Researcher: The target is an Sm domain-containing protein from the Asgard group.

Target sequence: MSDVAAMRAFNRELAAVVGATVEVVINTGKTYAGTLKGIDQNTLSIVLSDVVADGEISIPKIFIYGSSIISFSVAEREISLEGLAKELEKTFPPGGVQFYPDTGIILVMNKIRISKDGIEGSGPLYERVAVIADDWLKEHGLA

Starting binder sequence: NPKSNMSERTRRNWAIFRLNILLRELRRIKRILEFRGNGPEVKEMIRIIDEAIREVRRMIRELKQ

Predicted starting complex, target first:
Amino acid sequence: MSDVAAMRAFNRELAAVVGATVEVVINTGKTYAGTLKGIDQNTLSIVLSDVVADGEISIPKIFIYGSSIISFSVAEREISLEGLAKELEKTFPPGGVQFYPDTGIILVMNKIRISKDGIEGSGPLYERVAVIADDWLKEHGLA
Amino acid sequence: NPKSNMSERTRRNWAIFRLNILLRELRRIKRILEFRGNGPEVKEMIRIIDEAIREVRRMIRELKQ
């Protein structure tokens, strides 16, 4: 296996853990627990939110340089509809599916709105979107 | 909106989805509490979270019948 292929596999694993709750151990032995919001894949620096440091200290957000990290462990990911948006893009024309990361909402053909509360809309477009979404939820163990 | 409520299957699946969101959030909170240590107050909060997790799992099972 080439070094490039191994690096791609590692980076895929890193990208997949964004949104999860992690515990980070740094080179001083300090620990930080929080939600992983991002990774700089070149330096392996990370940003955590809603952070608890060494038990009691609450930090809204911390950036930790990769050179200081010994390890981190992954627990739970936040559920996101981004994967459903990508699945819908297979069916609808380019630009027909819009995903809004800040709210987690999908808009399909500017008519069908998908959120964590469900699917809003009606008619044949709604029915087609609902079938795709139902199948996606079941495939991913979410229904 | 009657048409947005068409399929009982769809409503059930999205109810399960919302419960899975809640389940994931409860597990996340539990993990954060575990990072705080083992004091009696933290242990009691974890016990309460575990009870909530069991209840949500039961609700999901009932909806899947």

Modeller: The structures and binding effects discussed here all come from computational prediction, not from laboratory measurement.

Researcher: What does Phe17Leu/Ile21Leu do in the binder?

Modeller: It is predicted to impair binding, so the starting design stays. Both positions lie on the binder's first helix, where Phe17 nestles among the target's Ile79, Leu81, Lys116, Leu137 and Leu142, and Ile21 meets Ile79 and Lys116. The mutant cannot be placed reliably. Leucine may underfill the ring's greasy site, but either change could be responsible.

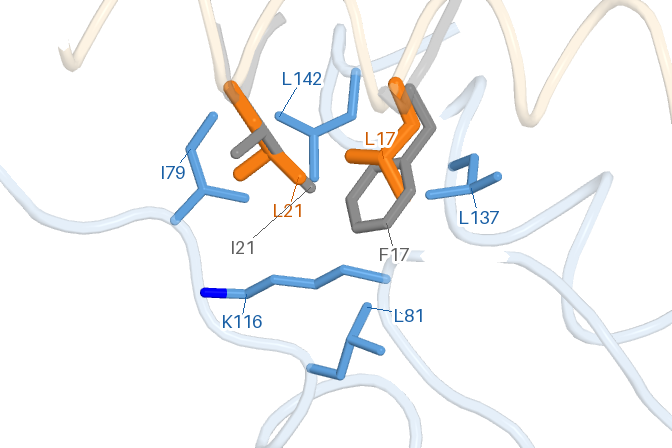
Phe17Leu/Ile21Leu beside target Ile79, Leu81, Lys116, Leu137 and Leu142, with old side chains gray, new ones orange and target residues blue. Only one of the repeated predictions is pictured each time, with dashes for its possible hydrogen bonds; some don't hold up in repeat predictions, and the text doesn't count them.

Researcher: And Asn13Ile?

Modeller: This is predicted to boost binding greatly, and it becomes the best design so far. Asn13 touches only the target's Ala143, whereas isoleucine lies against Asp134, Leu137 and Lys138 on a target helix. A nonpolar side chain probably suits the leucine and the carbon stems of its charged neighbours. The binder's Trp14 also gains a hydrogen bond to Asp134.

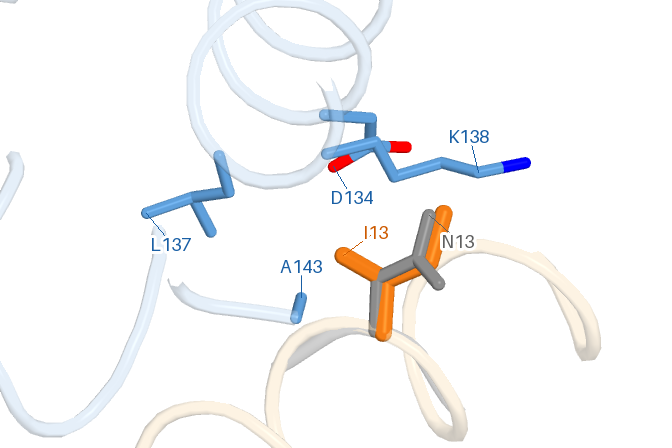
Asn13Ile with target Asp134, Leu137, Lys138 and Ala143.

Researcher: How does Arg18Lys/Phe35Glu compare?

Modeller: It is a far poorer predicted binder and is dropped. Arg18 hydrogen-bonds to the backbone of the target's Asp117, and Phe35 rests on Thr31 and Ala33 in a target strand. The mutant's position is uncertain. Lysine may miss that bond, or glutamate may be a poor substitute for the ring.

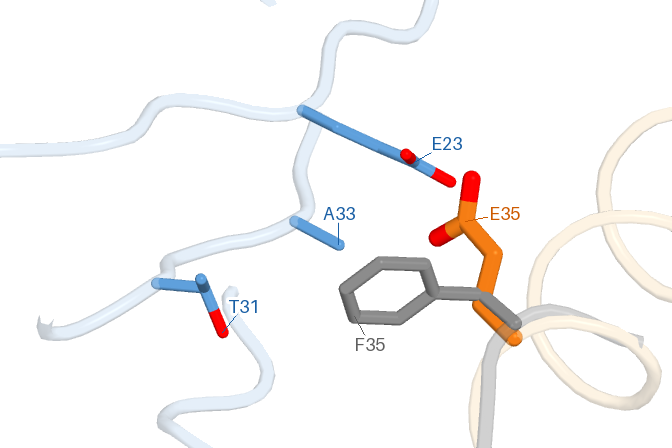
Phe35Glu, laid onto the earlier design's pose, with target Glu23, Thr31 and Ala33.

Researcher: What about Arg24Gln/Arg31Trp?

Modeller: The pair is predicted to improve binding and is carried forward. Arg24 touches only the target's Ile79, while glutamine also reaches Glu76 and Glu78 and hydrogen-bonds to the backbone of Arg77 and Ile79. Arg31 has no lasting contact, but tryptophan spreads over the target's Thr21, Val22, Glu23, Ala33 and Ala75. The binder's Arg27 gains a salt bridge to Glu76, and its Arg28 a hydrogen bond to Thr21. The amide, the broad ring or both could account for the gain.

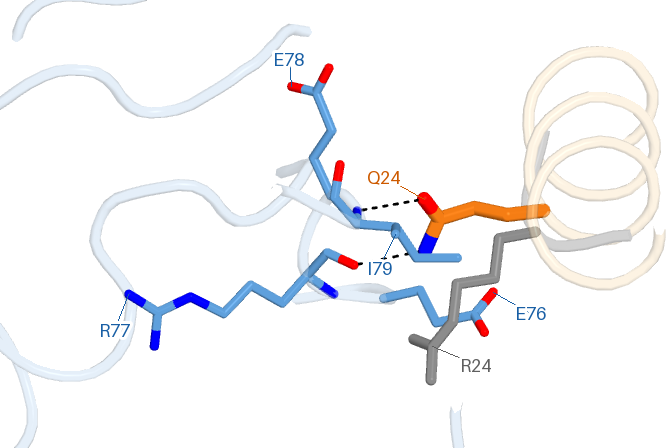
Arg24Gln with target Glu76, Arg77, Glu78 and Ile79.

Researcher: Suppose we take Phe17Glu/Gln24Glu.

Modeller: That is expected to hurt badly, and we leave it behind. No dependable binding arrangement emerges. Position 17 would bring a charge into a largely hydrophobic site, while position 24 would lose a hydrogen-bond donor and set an acid near the target's Glu76 and Glu78. Either could be costly.

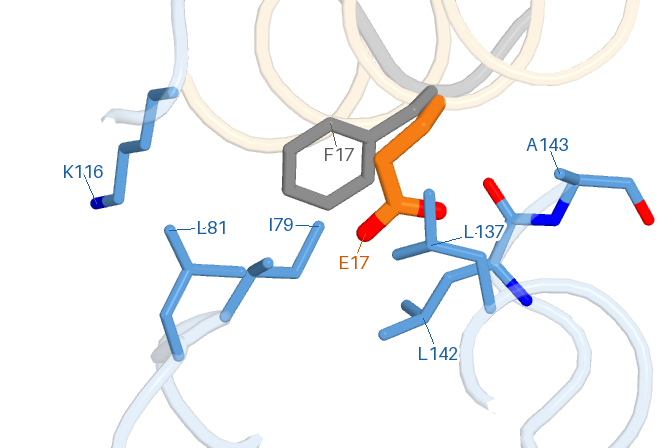
Phe17Glu, laid onto the earlier design's pose, with target Ile79, Leu81, Lys116, Leu137, Leu142 and Ala143.

Researcher: What happens with Ile21Leu alone?

Modeller: It is predicted to be tolerated, without gain, so Ile21 stays. Leucine is similar in size and greasiness and keeps the contacts with the target's Ile79 and Lys116, though the binder's Arg28 loses its bond to Thr21. This points to Phe17Leu as the trouble in the first mutant, although the surrounding design now differs.

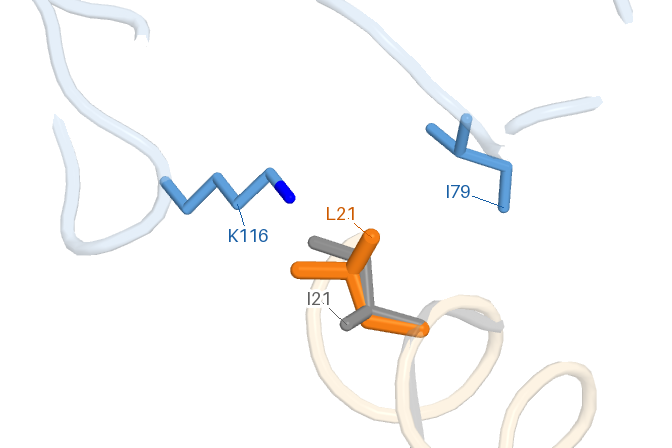
Ile21Leu with target Ile79 and Lys116.

Researcher: And Ile13Val/Arg28Asn?

Modeller: Predicted binding is about the same, and neither change is kept. The shorter valine loses the target's Lys138 but still touches Asp134, Leu137 and Ala143, apparently preserving the main nonpolar contact. Position 28 trades its hydrogen bond to the target's Thr21 for one to the backbone of Glu76.

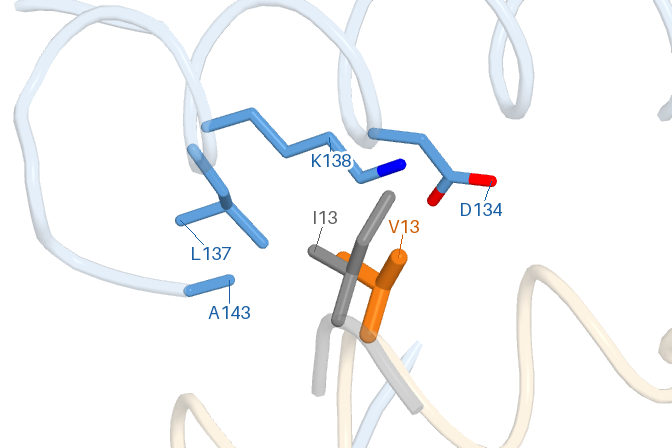
Ile13Val with target Asp134, Leu137, Lys138 and Ala143.

Researcher: Where does Phe17Ile/Phe35Ile land?

Modeller: It is predicted to diminish binding sharply and is set aside. Phe17 fills its hydrophobic site and Phe35 covers the target's Glu23, Thr31, Tyr32 and Ala33, but with two isoleucines the complex is too uncertain to read. Greasiness alone may not replace a flat ring at one or both positions.

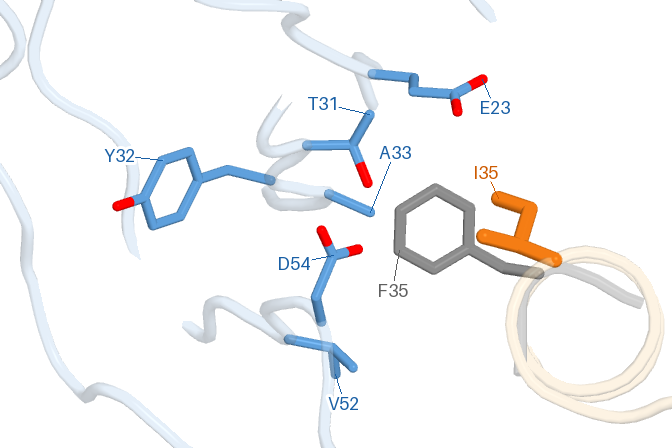
Phe35Ile, laid onto the earlier design's pose, with target Glu23, Thr31, Tyr32, Ala33, Val52 and Asp54.

Researcher: How about Trp14Met/Phe35Trp?

Modeller: The combination is predicted to be very damaging, so it goes no further. Trp14 lies against the target's Ile114, Gly118, Ile119 and Leu137 and hydrogen-bonds to Asp134. Methionine offers neither that breadth nor that donor, and tryptophan might be too bulky at 35. With no trustworthy placement for the mutant, both remain guesses.

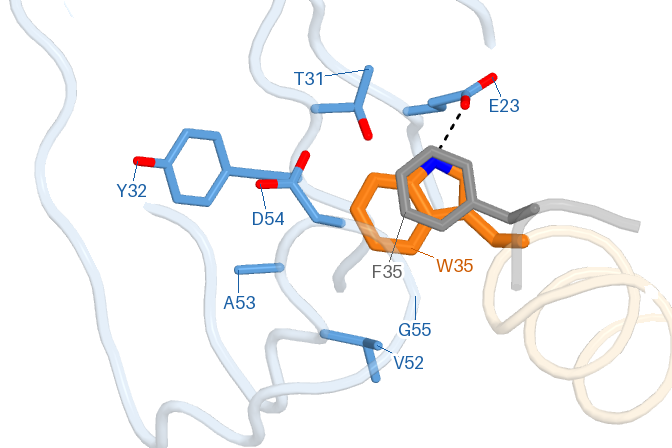
Phe35Trp with target Glu23, Thr31, Tyr32, Val52, Ala53, Asp54 and Gly55.

Researcher: What comes of Ile21Ala/Arg28Phe?

Modeller: A much poorer predicted binder, which is discarded. Alanine only grazes the target's Ile79 and no longer reaches Lys116. Phe28 touches Ala75 but cannot make arginine's hydrogen bond to Thr21. The binder's Gln24 also loses its bond to the Ile79 backbone, and its Glu25 approaches the like-charged Glu78. Since Ile21Leu loses the Thr21 bond harmlessly, missing bulk at 21 is a plausible cause, though Phe28 may contribute.

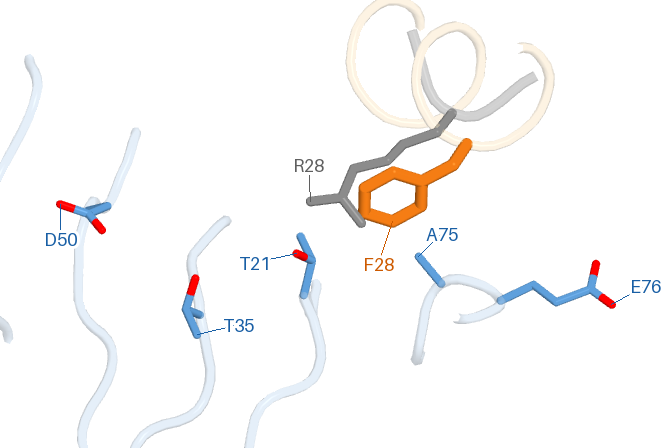
Arg28Phe with target Thr21, Thr35, Asp50, Ala75 and Glu76.

Researcher: And Thr10Tyr?

Modeller: It is expected to hurt, so threonine stays. Thr10 hydrogen-bonds to the target's Asp134, whereas tyrosine leans on Ala130 instead. The binder's Ile13 also loses touch with Leu137 and Ala143, suggesting that the ring unsettles this end of the interface.

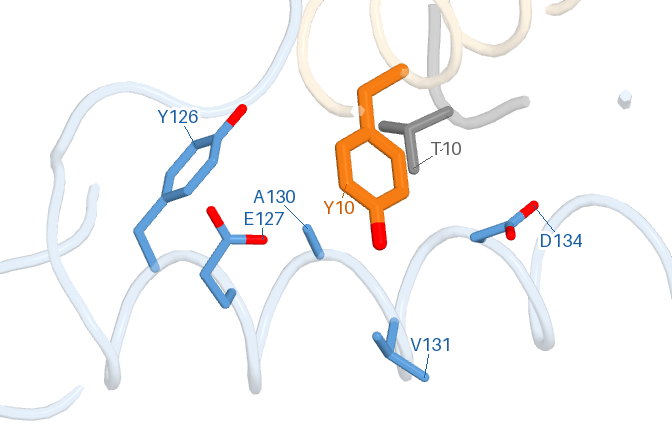
Thr10Tyr with target Tyr126, Glu127, Ala130, Val131 and Asp134.

Researcher: What of Thr10Arg/Trp31Gly?

Modeller: Together they are predicted to be neutral and are not adopted. Arg10 forms salt bridges with the target's Glu127 and Asp134. Glycine gives up all of tryptophan's contacts, and the binder's Phe35 slips off Glu23 and Ala33. A gain may offset a loss, or both effects may be small.

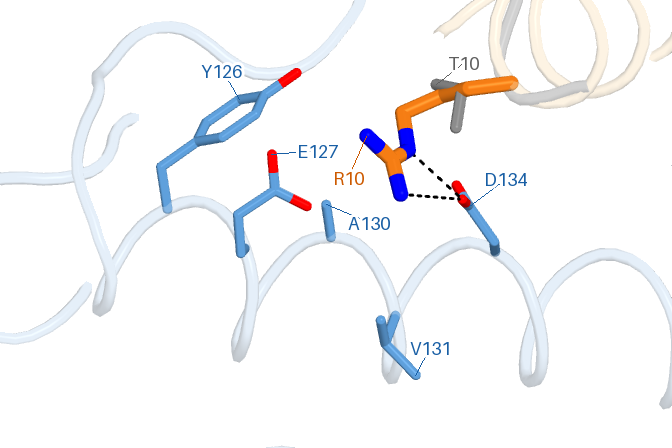
Thr10Arg, with the old binder laid onto the new pose, near target Tyr126, Glu127, Ala130, Val131 and Asp134.

Researcher: How does Ile16Glu fare?

Modeller: It is predicted to impair binding, and Ile16 is retained. Both side chains touch the target's Ala143, so the contacts do not explain the drop. Perhaps an acid is unwelcome beside the end of the target chain.

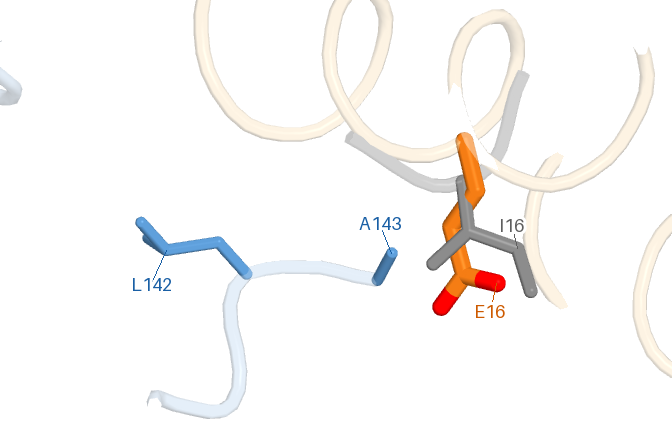
Ile16Glu with target Leu142 and Ala143.

Researcher: And Ser4Glu/Thr10Ser?

Modeller: This mutant is predicted to be advantageous and becomes the best design so far. Neither serine nor glutamate at 4 makes lasting contact with the target. Ser10 keeps the hydrogen bond to the target's Asp134 while shedding threonine's methyl group and its packing there. These contacts do not explain the gain, and neither change can take sole credit.

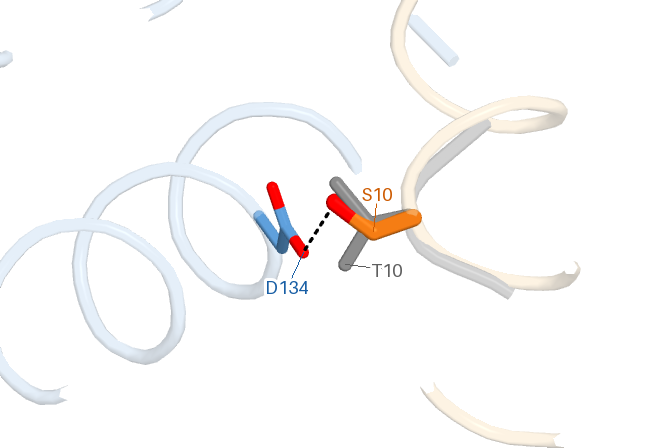
Thr10Ser with target Asp134.

Researcher: What does Gln24Phe do?

Modeller: It is predicted to diminish binding, so glutamine remains. The ring lies along the target from Glu76 to Ile79, but glutamine's hydrogen bonds to Glu76 and the backbone of Arg77 and Ile79 disappear. This stretch seems to favor a polar partner over extra bulk.

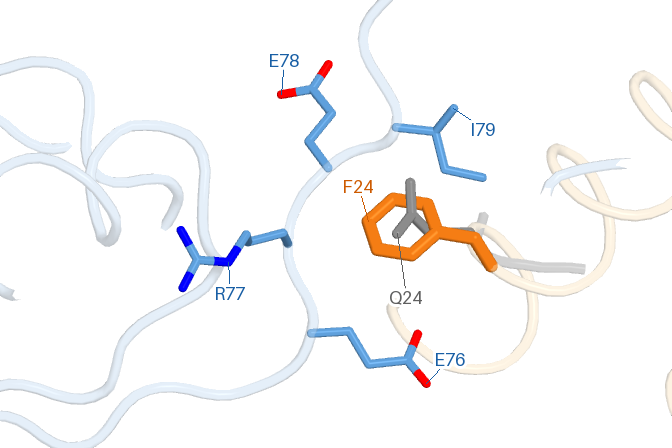
Gln24Phe with target Glu76, Arg77, Glu78 and Ile79.

Researcher: And Phe17Asn/Arg18Phe?

Modeller: It is expected to hurt severely and is not kept. The mutant has no credible placement on the target. A small polar asparagine would leave Phe17's hydrophobic site poorly filled, and phenylalanine would remove a positive charge beside the target's Asp117. Their shares cannot be separated.

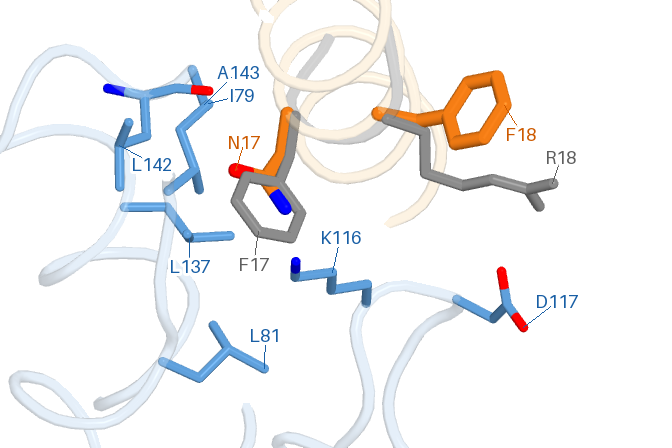
Phe17Asn/Arg18Phe, laid onto the earlier design's pose, with target Ile79, Leu81, Lys116, Asp117, Leu137, Leu142 and Ala143.

Researcher: Which design is best overall?

Modeller: The one carrying Ser4Glu/Thr10Ser/Asn13Ile/Arg24Gln/Arg31Trp. It is a far better predicted binder than the start, with a confidently modelled interface.

Final binder sequence: NPKENMSERSRRIWAIFRLNILLQELRRIKWILEFRGNGPEVKEMIRIIDEAIREVRRMIRELKQ

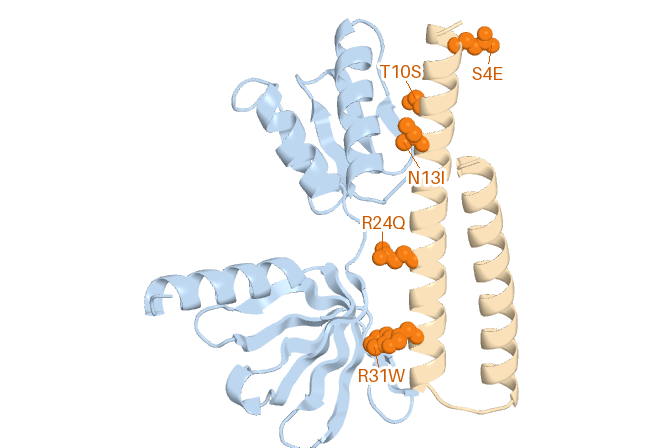
The whole final complex, with the target pale blue, the binder pale orange and side chains that differ from the start as orange spheres.

Researcher: So what does this target want from a binder?

Modeller: The predictions favor a helix with a hydrophobic core of contacts: Ile13 against the target's Leu137, Trp14 by Ile114 and Ile119, Phe17 among Ile79, Leu81, Leu137 and Leu142, and isoleucine or leucine at 21 against Ile79. Isoleucine at 13 gives the clearest single gain.

Around that core, they favor a hydrogen-bonding partner for the target's Asp134 at binder position 10, and glutamine at 24 to engage the backbone of Arg77 and Ile79. Farther along, the binder's Trp31 and Phe35 cover the target's strands, although Trp31 can be lost without predicted cost when Arg10 comes in.

They disfavor tyrosine at 10, glutamate at 16 and phenylalanine at 24. Shrinking 21 to alanine or replacing Trp14, Phe17, Arg18 or Phe35 also looks risky, though that evidence comes entirely from paired changes.